# A nanobody against a Burkholderiales ATPase with chaperone activity

The target was an ATPase with chaperone activity from Burkholderiales, possibly a single domain of it.

Target sequence: MSDEYQIHVPPSFYALYTDARQRLTVPLAELRQRSELCEDLAQHLSERAAAQHFGTGASTGSVLADCLRGLQAGPVVTPAEAVWVVHRLAELLGWPFLEPDDGQASAGD

Starting nanobody, numbered sequentially along its chain: DVQLVESGGGLVQPGGSLRLSCAASESLSSIRVLAWYRQGPGEQRELVAVITGSGITAYADSVKGRFTISRDNAKNMVYLLMSNLRPEDTAVYYCNRIFEDPWGQGTQVTVSS

The two are predicted to dock like this:
Amino acid sequence: MSDEYQIHVPPSFYALYTDARQRLTVPLAELRQRSELCEDLAQHLSERAAAQHFGTGASTGSVLADCLRGLQAGPVVTPAEAVWVVHRLAELLGWPFLEPDDGQASAGD
Amino acid sequence: DVQLVESGGGLVQPGGSLRLSCAASESLSSIRVLAWYRQGPGEQRELVAVITGSGITAYADSVKGRFTISRDNAKNMVYLLMSNLRPEDTAVYYCNRIFEDPWGQGTQVTVSS
């Protein structure tokens, strides 16, 4: 039962919702729903990001920063999820992306 | 090139309900994330609710528990059921793909005693 649910959620997304003792901080059903939402957002944004980059000549970095800003301005995802979505859409496109760490803020845009 | 047209707005009293509709010109299956937005008088357009192709939803905090977004793929329709309406919900409501500007004029919702 529990192993089946973990197989359907990427480990990087699962990590957003675990505490230091590797326990989920939300019900598993909610984790799965958030993961599906964020993947759909990443897929949608990857199509839009590609069109923006090739259509306007905007750098991949500026396009990703705009996507992050748009996600952070809306009510759909948490700040950690917004970073995950942008990282995921960069993976889909084969674009570089610097993940925010302690001491770095993606919101410095 | 899917067009989305809003309808169902009107005048309601505070506490009332309305259901908005968003009719797609062709299959909704090509739309990964569909959203309702609203714009009140003198305000910027804000995102209110989203729904994915698989039916996963998310809402702005201001409408959580009062609004419900749904989709009917067989009818190519997306709905926004608004309950317990308040004067601050007065706005023009728009639907489109998430992060895209609306195609149409929207539908006016006015909540007034």
């Amino acid at each position: 039962m529990s192993d089946e649910y973990q197989i359907h959620v990427p480990p990087s997304f699962y990590a957003l919702y675990t505490d230091a003792r590797q326990r989920l901080t939300v019900p598993l059903a909610e984790l799965r729903q958030r993961s599906e939402l964020c993947e759909d957002l990443a897929q949608h944004l990857s199509e839009r990001a590609a069109a923006q980059h090739f259509g306007t000549g905007a750098s991949t970095g500026s396009v990703l920063a705009d996507c992050l800003r748009g996600l952070q301005a809306g009510p759909v995802v948490t700040p950690a999820e917004a970073v995950w979505v942008v990282h995921r859409l960069a993976e889909l496109l084969g674009w570089p992306f610097l993940e925010p760490d302690d001491g770095q803020a993606s919101a410095g845009d | 090139d899917v067009q989305l047209v809003e309808s169902g707005g009107g005048l309601v009293q505070p506490g009332g309900s309305l259901r908005l509709s968003c009719a797609a010109s062709e299959s909704l299956s090509s739309i990964r994330v569909l959203a309702w937005y609203r714009q009140g008088p003198g305000e910027q357009r804000e995102l209110v609710a989203v729904i994915t192709g698989s039916g996963i939803t998310a809402y702005a905090d201001s409408v959580k528990g009062r609004f419900t977004i749904s989709r009917d793929n067989a009818k190519n329709m997306v709905y926004l059921l608004m309950s317990n309406l308040r004067p601050e919900d007065t706005a023009v409501y728009y639907c489109n793909r998430i992060f895209e500007d609306p195609w149409g004029q929207g539908t006016q919702v006015t909540v007034s005693s």

All structures and binding outcomes here were computed, and none was measured.

## 1. I98L

With I98L in place, predicted binding was stronger than for the starting nanobody. In CDR3, the binder's I98 had rested against target L41 and H44, with a backbone hydrogen bond to H44. Leucine kept both interactions with H44 but lost L41, so its own contacts did not explain the gain.

Elsewhere, binder V33 traded target D40 for H44, and binder T52 and S54 formed hydrogen bonds to D40. A small shift in how the nanobody sat may have been responsible. This mutant became the parent sequence, on which further replacements were made.

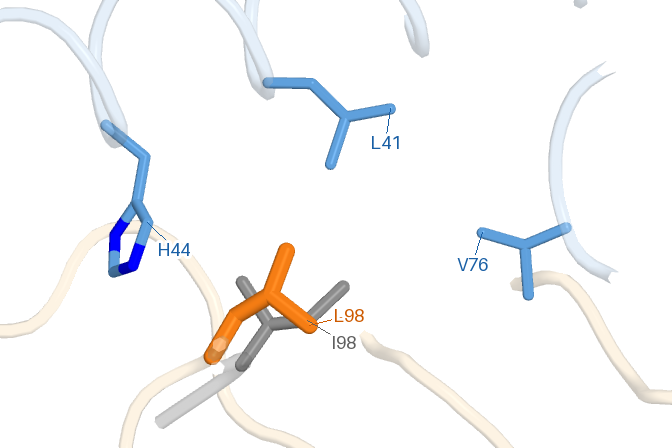
I98L is shown with target L41, H44 and V76, with the old side chain in gray, the new one in orange and target residues in blue. These views use one predicted model apiece and draw its polar contacts as dashes; the text goes by what most predictions agree on, which may be fewer bonds.

## 2. R32H

The R32H mutant was predicted to be about indistinguishable from the parent sequence. The binder's R32, in CDR1, had lain against target Q43 and H44 and formed a salt bridge with E47. Histidine kept the first two contacts and gave up the bridge. That ion pair apparently added little, as often happens when water competes for both charges. The parent sequence kept R32.

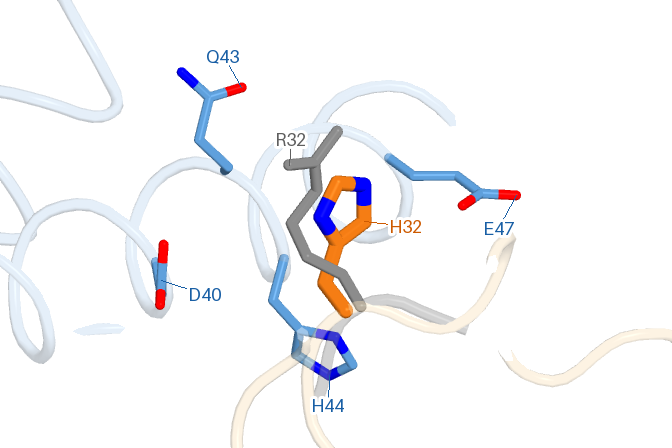
R32H is shown with target D40, Q43, H44 and E47.

## 3. R32G

Relative to the parent sequence, R32G seemed to leave predicted complex formation essentially unaffected. Glycine has no side chain, so the contacts with target Q43 and E47 disappeared and only a glancing approach to H44 remained. Together with the histidine mutant, this suggested that the binder depended little on the side chain at position 32, although it lay in the interface. R32 again stayed.

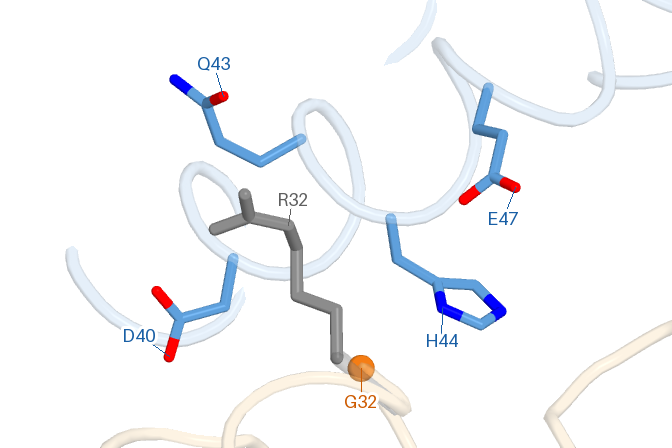
R32G is shown with target D40, Q43, H44 and E47.

## 4. I56W

In models of the complex, the I56W mutant bound far less favorably than the parent sequence. The binder's I56, in CDR2, had touched Q33, E36 and L37 on a helical stretch of the target. Tryptophan still met Q33 and E36, and even hydrogen-bonded to E36, but it lost the hydrophobic contact with L37.

Farther away, binder F99 lost its backbone hydrogen bond to target R48, and binder R97 came close to that same positively charged residue. The bulky ring may have nudged the whole nanobody into a poorer position. The replacement was discarded.

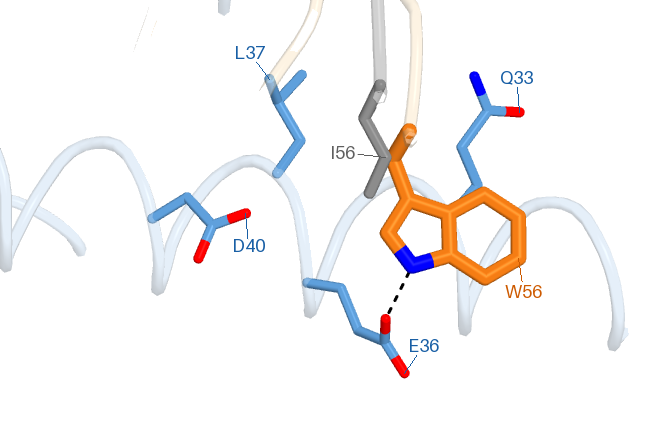
I56W is shown with target Q33, E36, L37 and D40.

## 5. L98E

The L98E mutant showed greatly reduced predicted binding. The binder's L98 had leaned on target H44 and bonded to it through the backbone, whereas with glutamate the complex could not be modelled reliably. Position 98 lay near the target's hydrophobic L41, where a carboxylate would probably shed its water and get little in return. The parent sequence retained leucine.

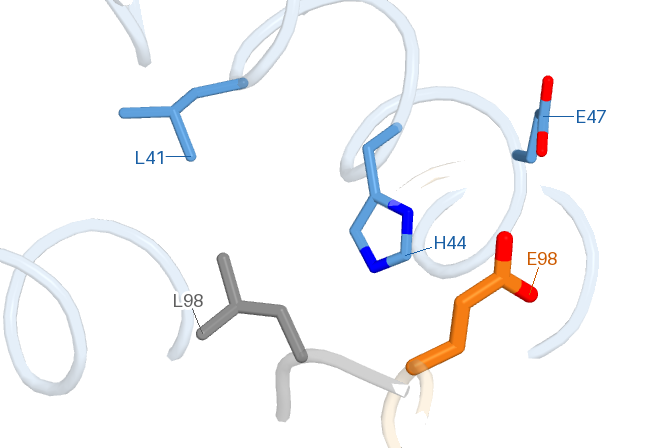
L98E, with the mutant laid onto the earlier design's pose, is shown with target L41, H44 and E47.

## 6. L98Q

Against the target, the L98Q mutant was computed to perform far worse than the parent sequence. Again, leucine's contact with target H44 gave way to an uncertain arrangement from which no contacts could be read. Glutamine resembles glutamate in shape but is neutral, so charge alone was unlikely to explain the previous result. The simpler inference was that this site disfavored polar side chains. L98 was kept.

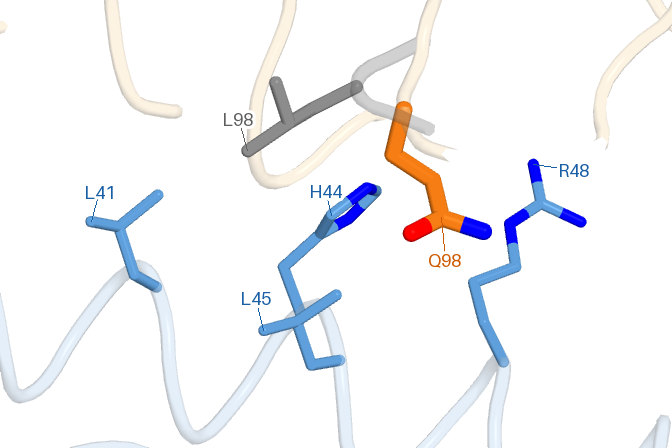
L98Q is shown with target L41, H44, L45 and R48.

## 7. S54R/I56R

With S54R/I56R in place, predicted binding was stronger than for the parent sequence. Both positions lay in CDR2, facing acidic residues of the target. Binder S54 had offered a hydrogen bond to target D40. Arginine made a salt bridge there instead, lay along E36 and hydrogen-bonded to the E36 backbone. Binder R56 preserved isoleucine's contacts with target Q33, E36 and L37 and added a salt bridge to E36.

Long, positive side chains plausibly suited this negative surface, although this mutant alone could not show which replacement mattered. Both were carried into the new parent sequence.

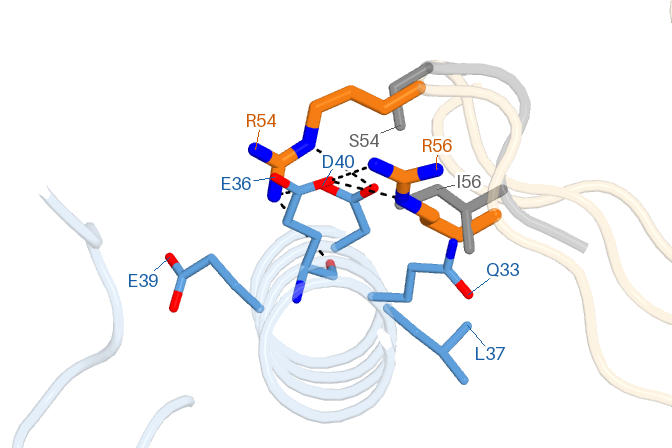
S54R and I56R are shown with target Q33, E36, L37, E39 and D40.

## 8. R56I

The R56I mutant was predicted to bind about as tightly as the parent sequence. Restoring isoleucine removed this position's salt bridge to target E36 and its contact with Q33, while it still nestled against E36 and L37.

This reversal separated the previous pair. Since binder R54 maintained the predicted gain without R56, S54R was probably its main source. The parent sequence kept both arginines.

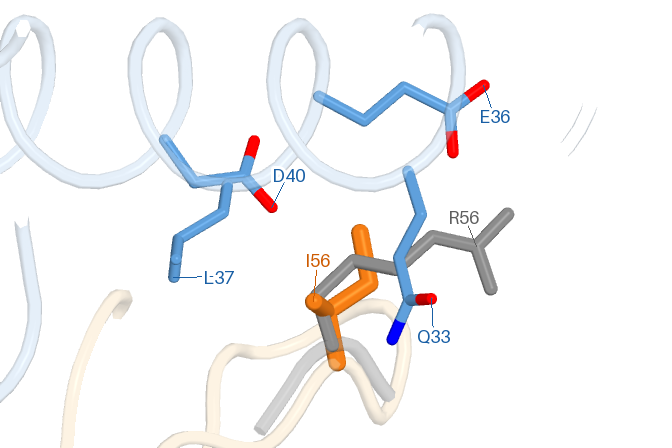
R56I is shown with target Q33, E36, L37 and D40.

## 9. V50S/R54T

Relative to the parent sequence, V50S/R54T seemed to strongly disfavor complex formation in the predictions. Binder V50, in CDR2, had made a hydrophobic contact with V76 in a target loop, while R54 had engaged target E36 and D40. The mutant yielded no trustworthy placement.

Serine put a polar group where two valines had met, and threonine lacked arginine's charge and reach. Either change could have been costly, and their effects could not be separated. Neither was kept.

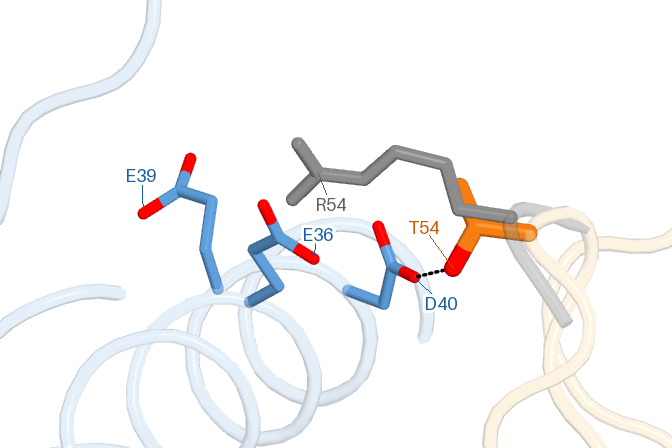
R54T is shown with target E36, E39 and D40.

## 10. L98F

In models of the complex, the L98F mutant bound more favorably than the parent sequence. Leucine had contacted only target H44. Phenylalanine retained that contact and the backbone hydrogen bond, and also reached target L41, L45 and L71. Its neighbor, binder F99, exchanged target L71 for C67.

The large nonpolar ring probably filled this leucine-lined site more completely, which also fitted the poor predictions for glutamate and glutamine. F98 joined R54 and R56 in the parent sequence.

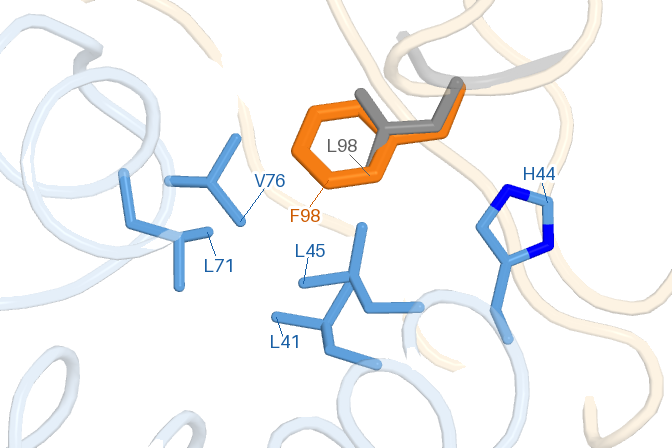
L98F is shown with target L41, H44, L45, L71 and V76.

## 11. T52L

The T52L mutant showed sharply reduced predicted binding. The binder's T52, in CDR2, had sat against target D40 and hydrogen-bonded to it. With leucine, no dependable binding arrangement emerged. Leucine is bulkier and has no hydroxyl, so it may have crowded the aspartate while depriving it of a polar partner. T52 was retained.

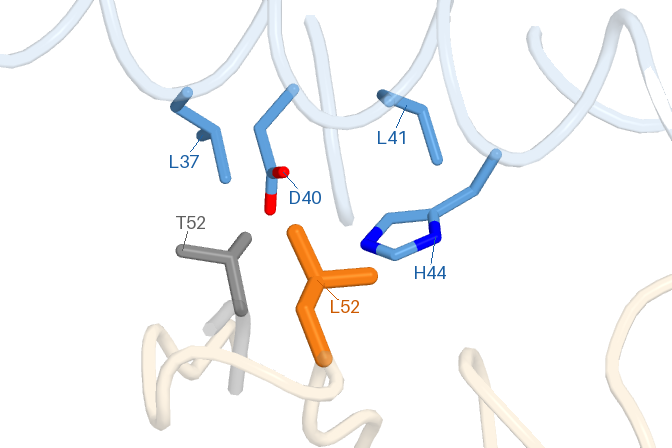
T52L is shown with target L37, D40, L41 and H44.

## 12. F99I/E100R

Against the target, the F99I/E100R mutant was computed to perform much worse than the parent sequence. In CDR3, binder F99 had spread across target L45, R48, C67 and G70. Isoleucine kept L45, G70 and the backbone hydrogen bond to R48, but no longer lay against R48 or C67. Binder E100 had made no consistent target contact, and the arginine replacing it only grazed target R48.

The shorter, branched side chain may have covered the patch poorly, and the new positive charge may have been repelled by R48. Neither explanation was isolated, and both replacements were dropped.

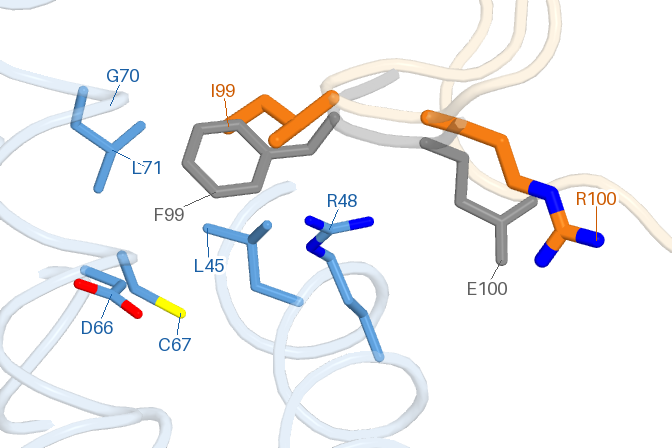
F99I and E100R are shown with target L45, R48, D66, C67, G70 and L71.

## 13. A58S/F98L

With A58S/F98L in place, predicted binding was weaker than for the parent sequence. In CDR2, binder S58 kept alanine's contact with target V76 and added a hydrogen bond to the V76 backbone. Returning to leucine at position 98, however, gave up target L41, L45 and L71, leaving only H44. Binder F99 also lost target C67.

Since L98F alone had improved the prediction, its reversal was the likely cause. Whatever the serine contributed, it did not make up the difference. The parent sequence kept A58 and F98.

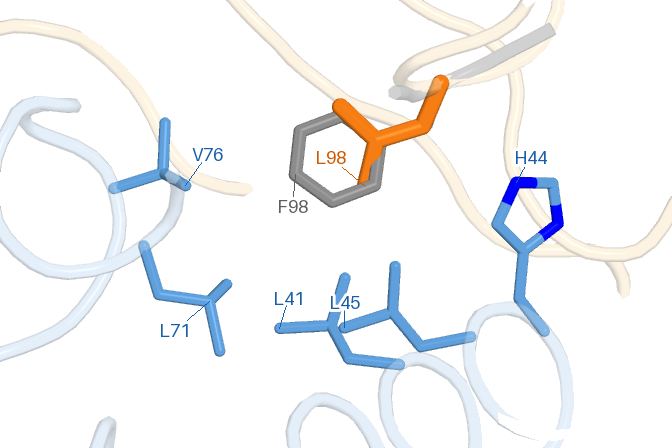
F98L is shown with target L41, H44, L45, L71 and V76.

## 14. F99M/D101E

The F99M/D101E mutant was predicted to be roughly indistinguishable from the parent sequence. Binder M99 preserved phenylalanine's contacts with target L45, C67 and G70 and the backbone hydrogen bond to R48, while resting against L71 instead of R48. Neither aspartate nor glutamate at binder position 101 touched the target consistently.

An aromatic ring therefore seemed unnecessary at position 99, where a long, flexible hydrophobic side chain could cover similar ground. The parent sequence was left unchanged.

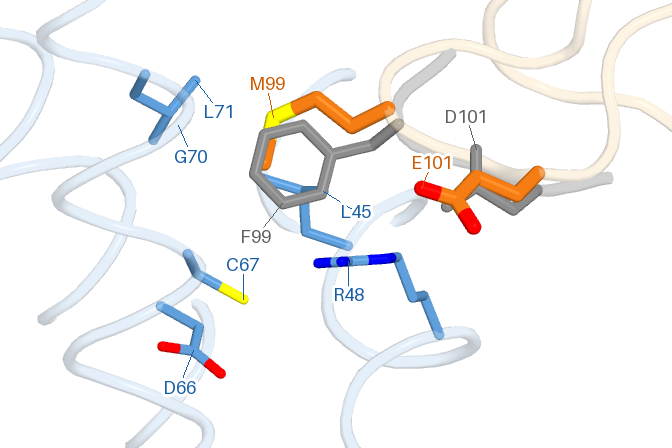
F99M and D101E are shown with target L45, R48, D66, C67, G70 and L71.

## 15. R54T/A58V

Relative to the parent sequence, R54T/A58V seemed to disfavor predicted complex formation. Binder T54 touched and hydrogen-bonded to target D40, but lost arginine's salt bridge and its interactions with E36. Binder V58 kept target V76 and added L37, and binder F99 regained target L71. Meanwhile, the binder's framework residues L47 and A60 lost target V76 and P75, respectively.

Losing R54 was a plausible cause, but the larger valine may also have pushed the framework away from the target loop. Threonine at position 54 allowed a defined complex here, which cast some suspicion on V50S in the earlier pair, although the backgrounds differed. Neither replacement was adopted.

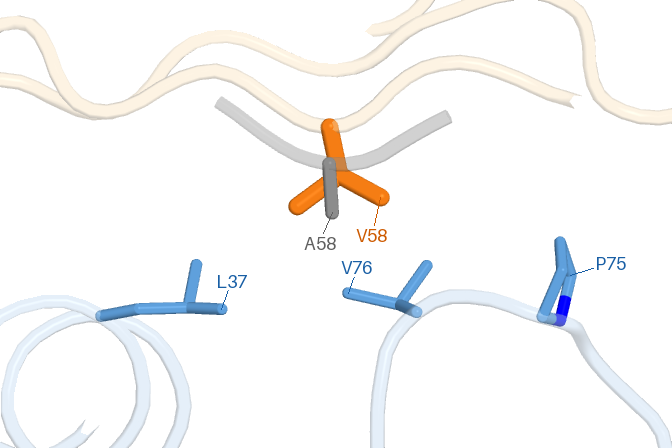
A58V is shown with target L37, P75 and V76.

## 16. R56F/F98T

In models of the complex, the R56F/F98T mutant bound far less favorably than the parent sequence. Binder R56 had engaged target Q33, E36 and L37, and F98 had occupied the site formed by L41, H44, L45 and L71. The mutant's placement was too uncertain to assign new contacts.

Each replacement echoed an earlier setback: an aromatic ring at position 56 and a polar side chain at position 98. Either or both could have been responsible, and neither was kept.

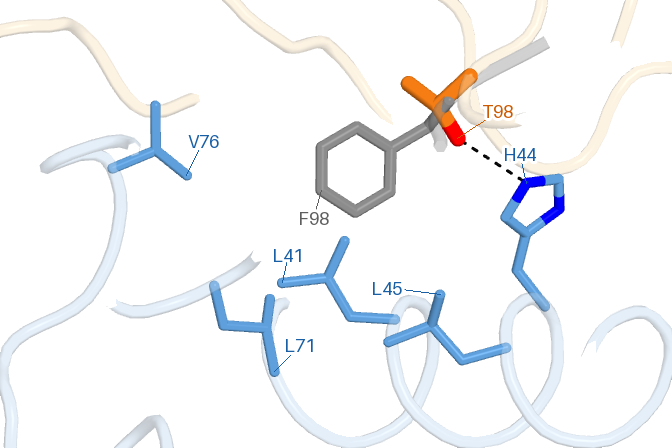
F98T is shown with target L41, H44, L45, L71 and V76.

## 17. R54L

The R54L mutant showed reduced predicted binding. Leucine merely brushed target D40, whereas the binder's arginine had formed a salt bridge with it and had both touched and hydrogen-bonded to E36. This single replacement supported the inference that position 54 benefited from a long, positive side chain facing the acidic surface. R54 stayed.

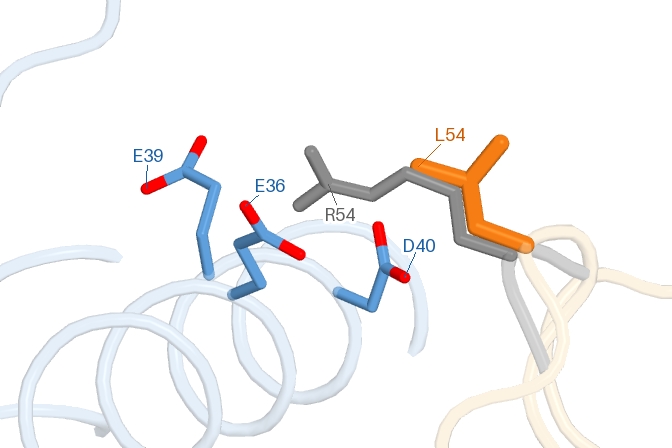
R54L is shown with target E36, E39 and D40.

## The resulting nanobody

The best design overall came from mutant 10 and carried S54R/I56R/I98F relative to the start. Its predicted binding was far better than that of the starting nanobody, and its interface was modelled with confidence.

Final sequence: DVQLVESGGGLVQPGGSLRLSCAASESLSSIRVLAWYRQGPGEQRELVAVITGRGRTAYADSVKGRFTISRDNAKNMVYLLMSNLRPEDTAVYYCNRFFEDPWGQGTQVTVSS

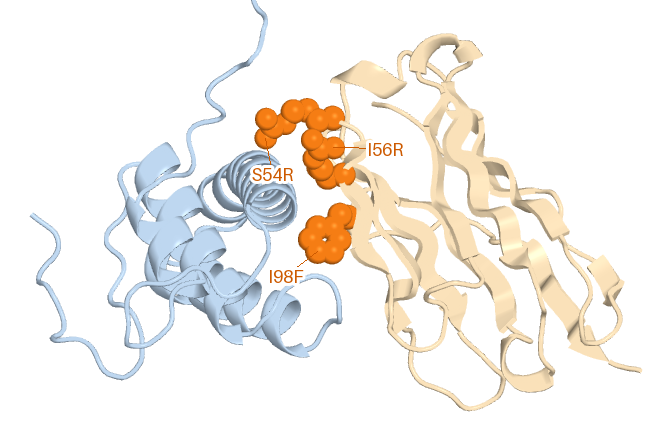
The whole final complex is shown with the target in pale blue, the binder in pale orange and the side chains that differ from the start as orange spheres.

## What the predictions favored for this target

In CDR3, the predictions favored large hydrophobic side chains. Phenylalanine did best among those tried at binder position 98, against target L41, H44, L45 and L71. At position 99, phenylalanine or methionine covered target L45, C67 and G70. Backbone hydrogen bonds from these two positions to target H44 and R48 accompanied the packing.

In CDR2, they favored partners for the acidic target residues E36 and D40: arginine at binder position 54 and the small, hydrogen-bonding threonine at 52. Position 56 accepted arginine or isoleucine, both of which reached target L37. The binder's nonpolar L47, V50, A58 and A60 met the target loop at P75 and V76, though none was tested alone. Position 32 was permissive despite its salt bridge.

The clearest things to avoid were polar or acidic side chains at binder position 98, leucine at 52 or 54, and tryptophan at 56. V50S, R56F, F99I and E100R also deserved caution, but their poor predictions came only in combination with another replacement.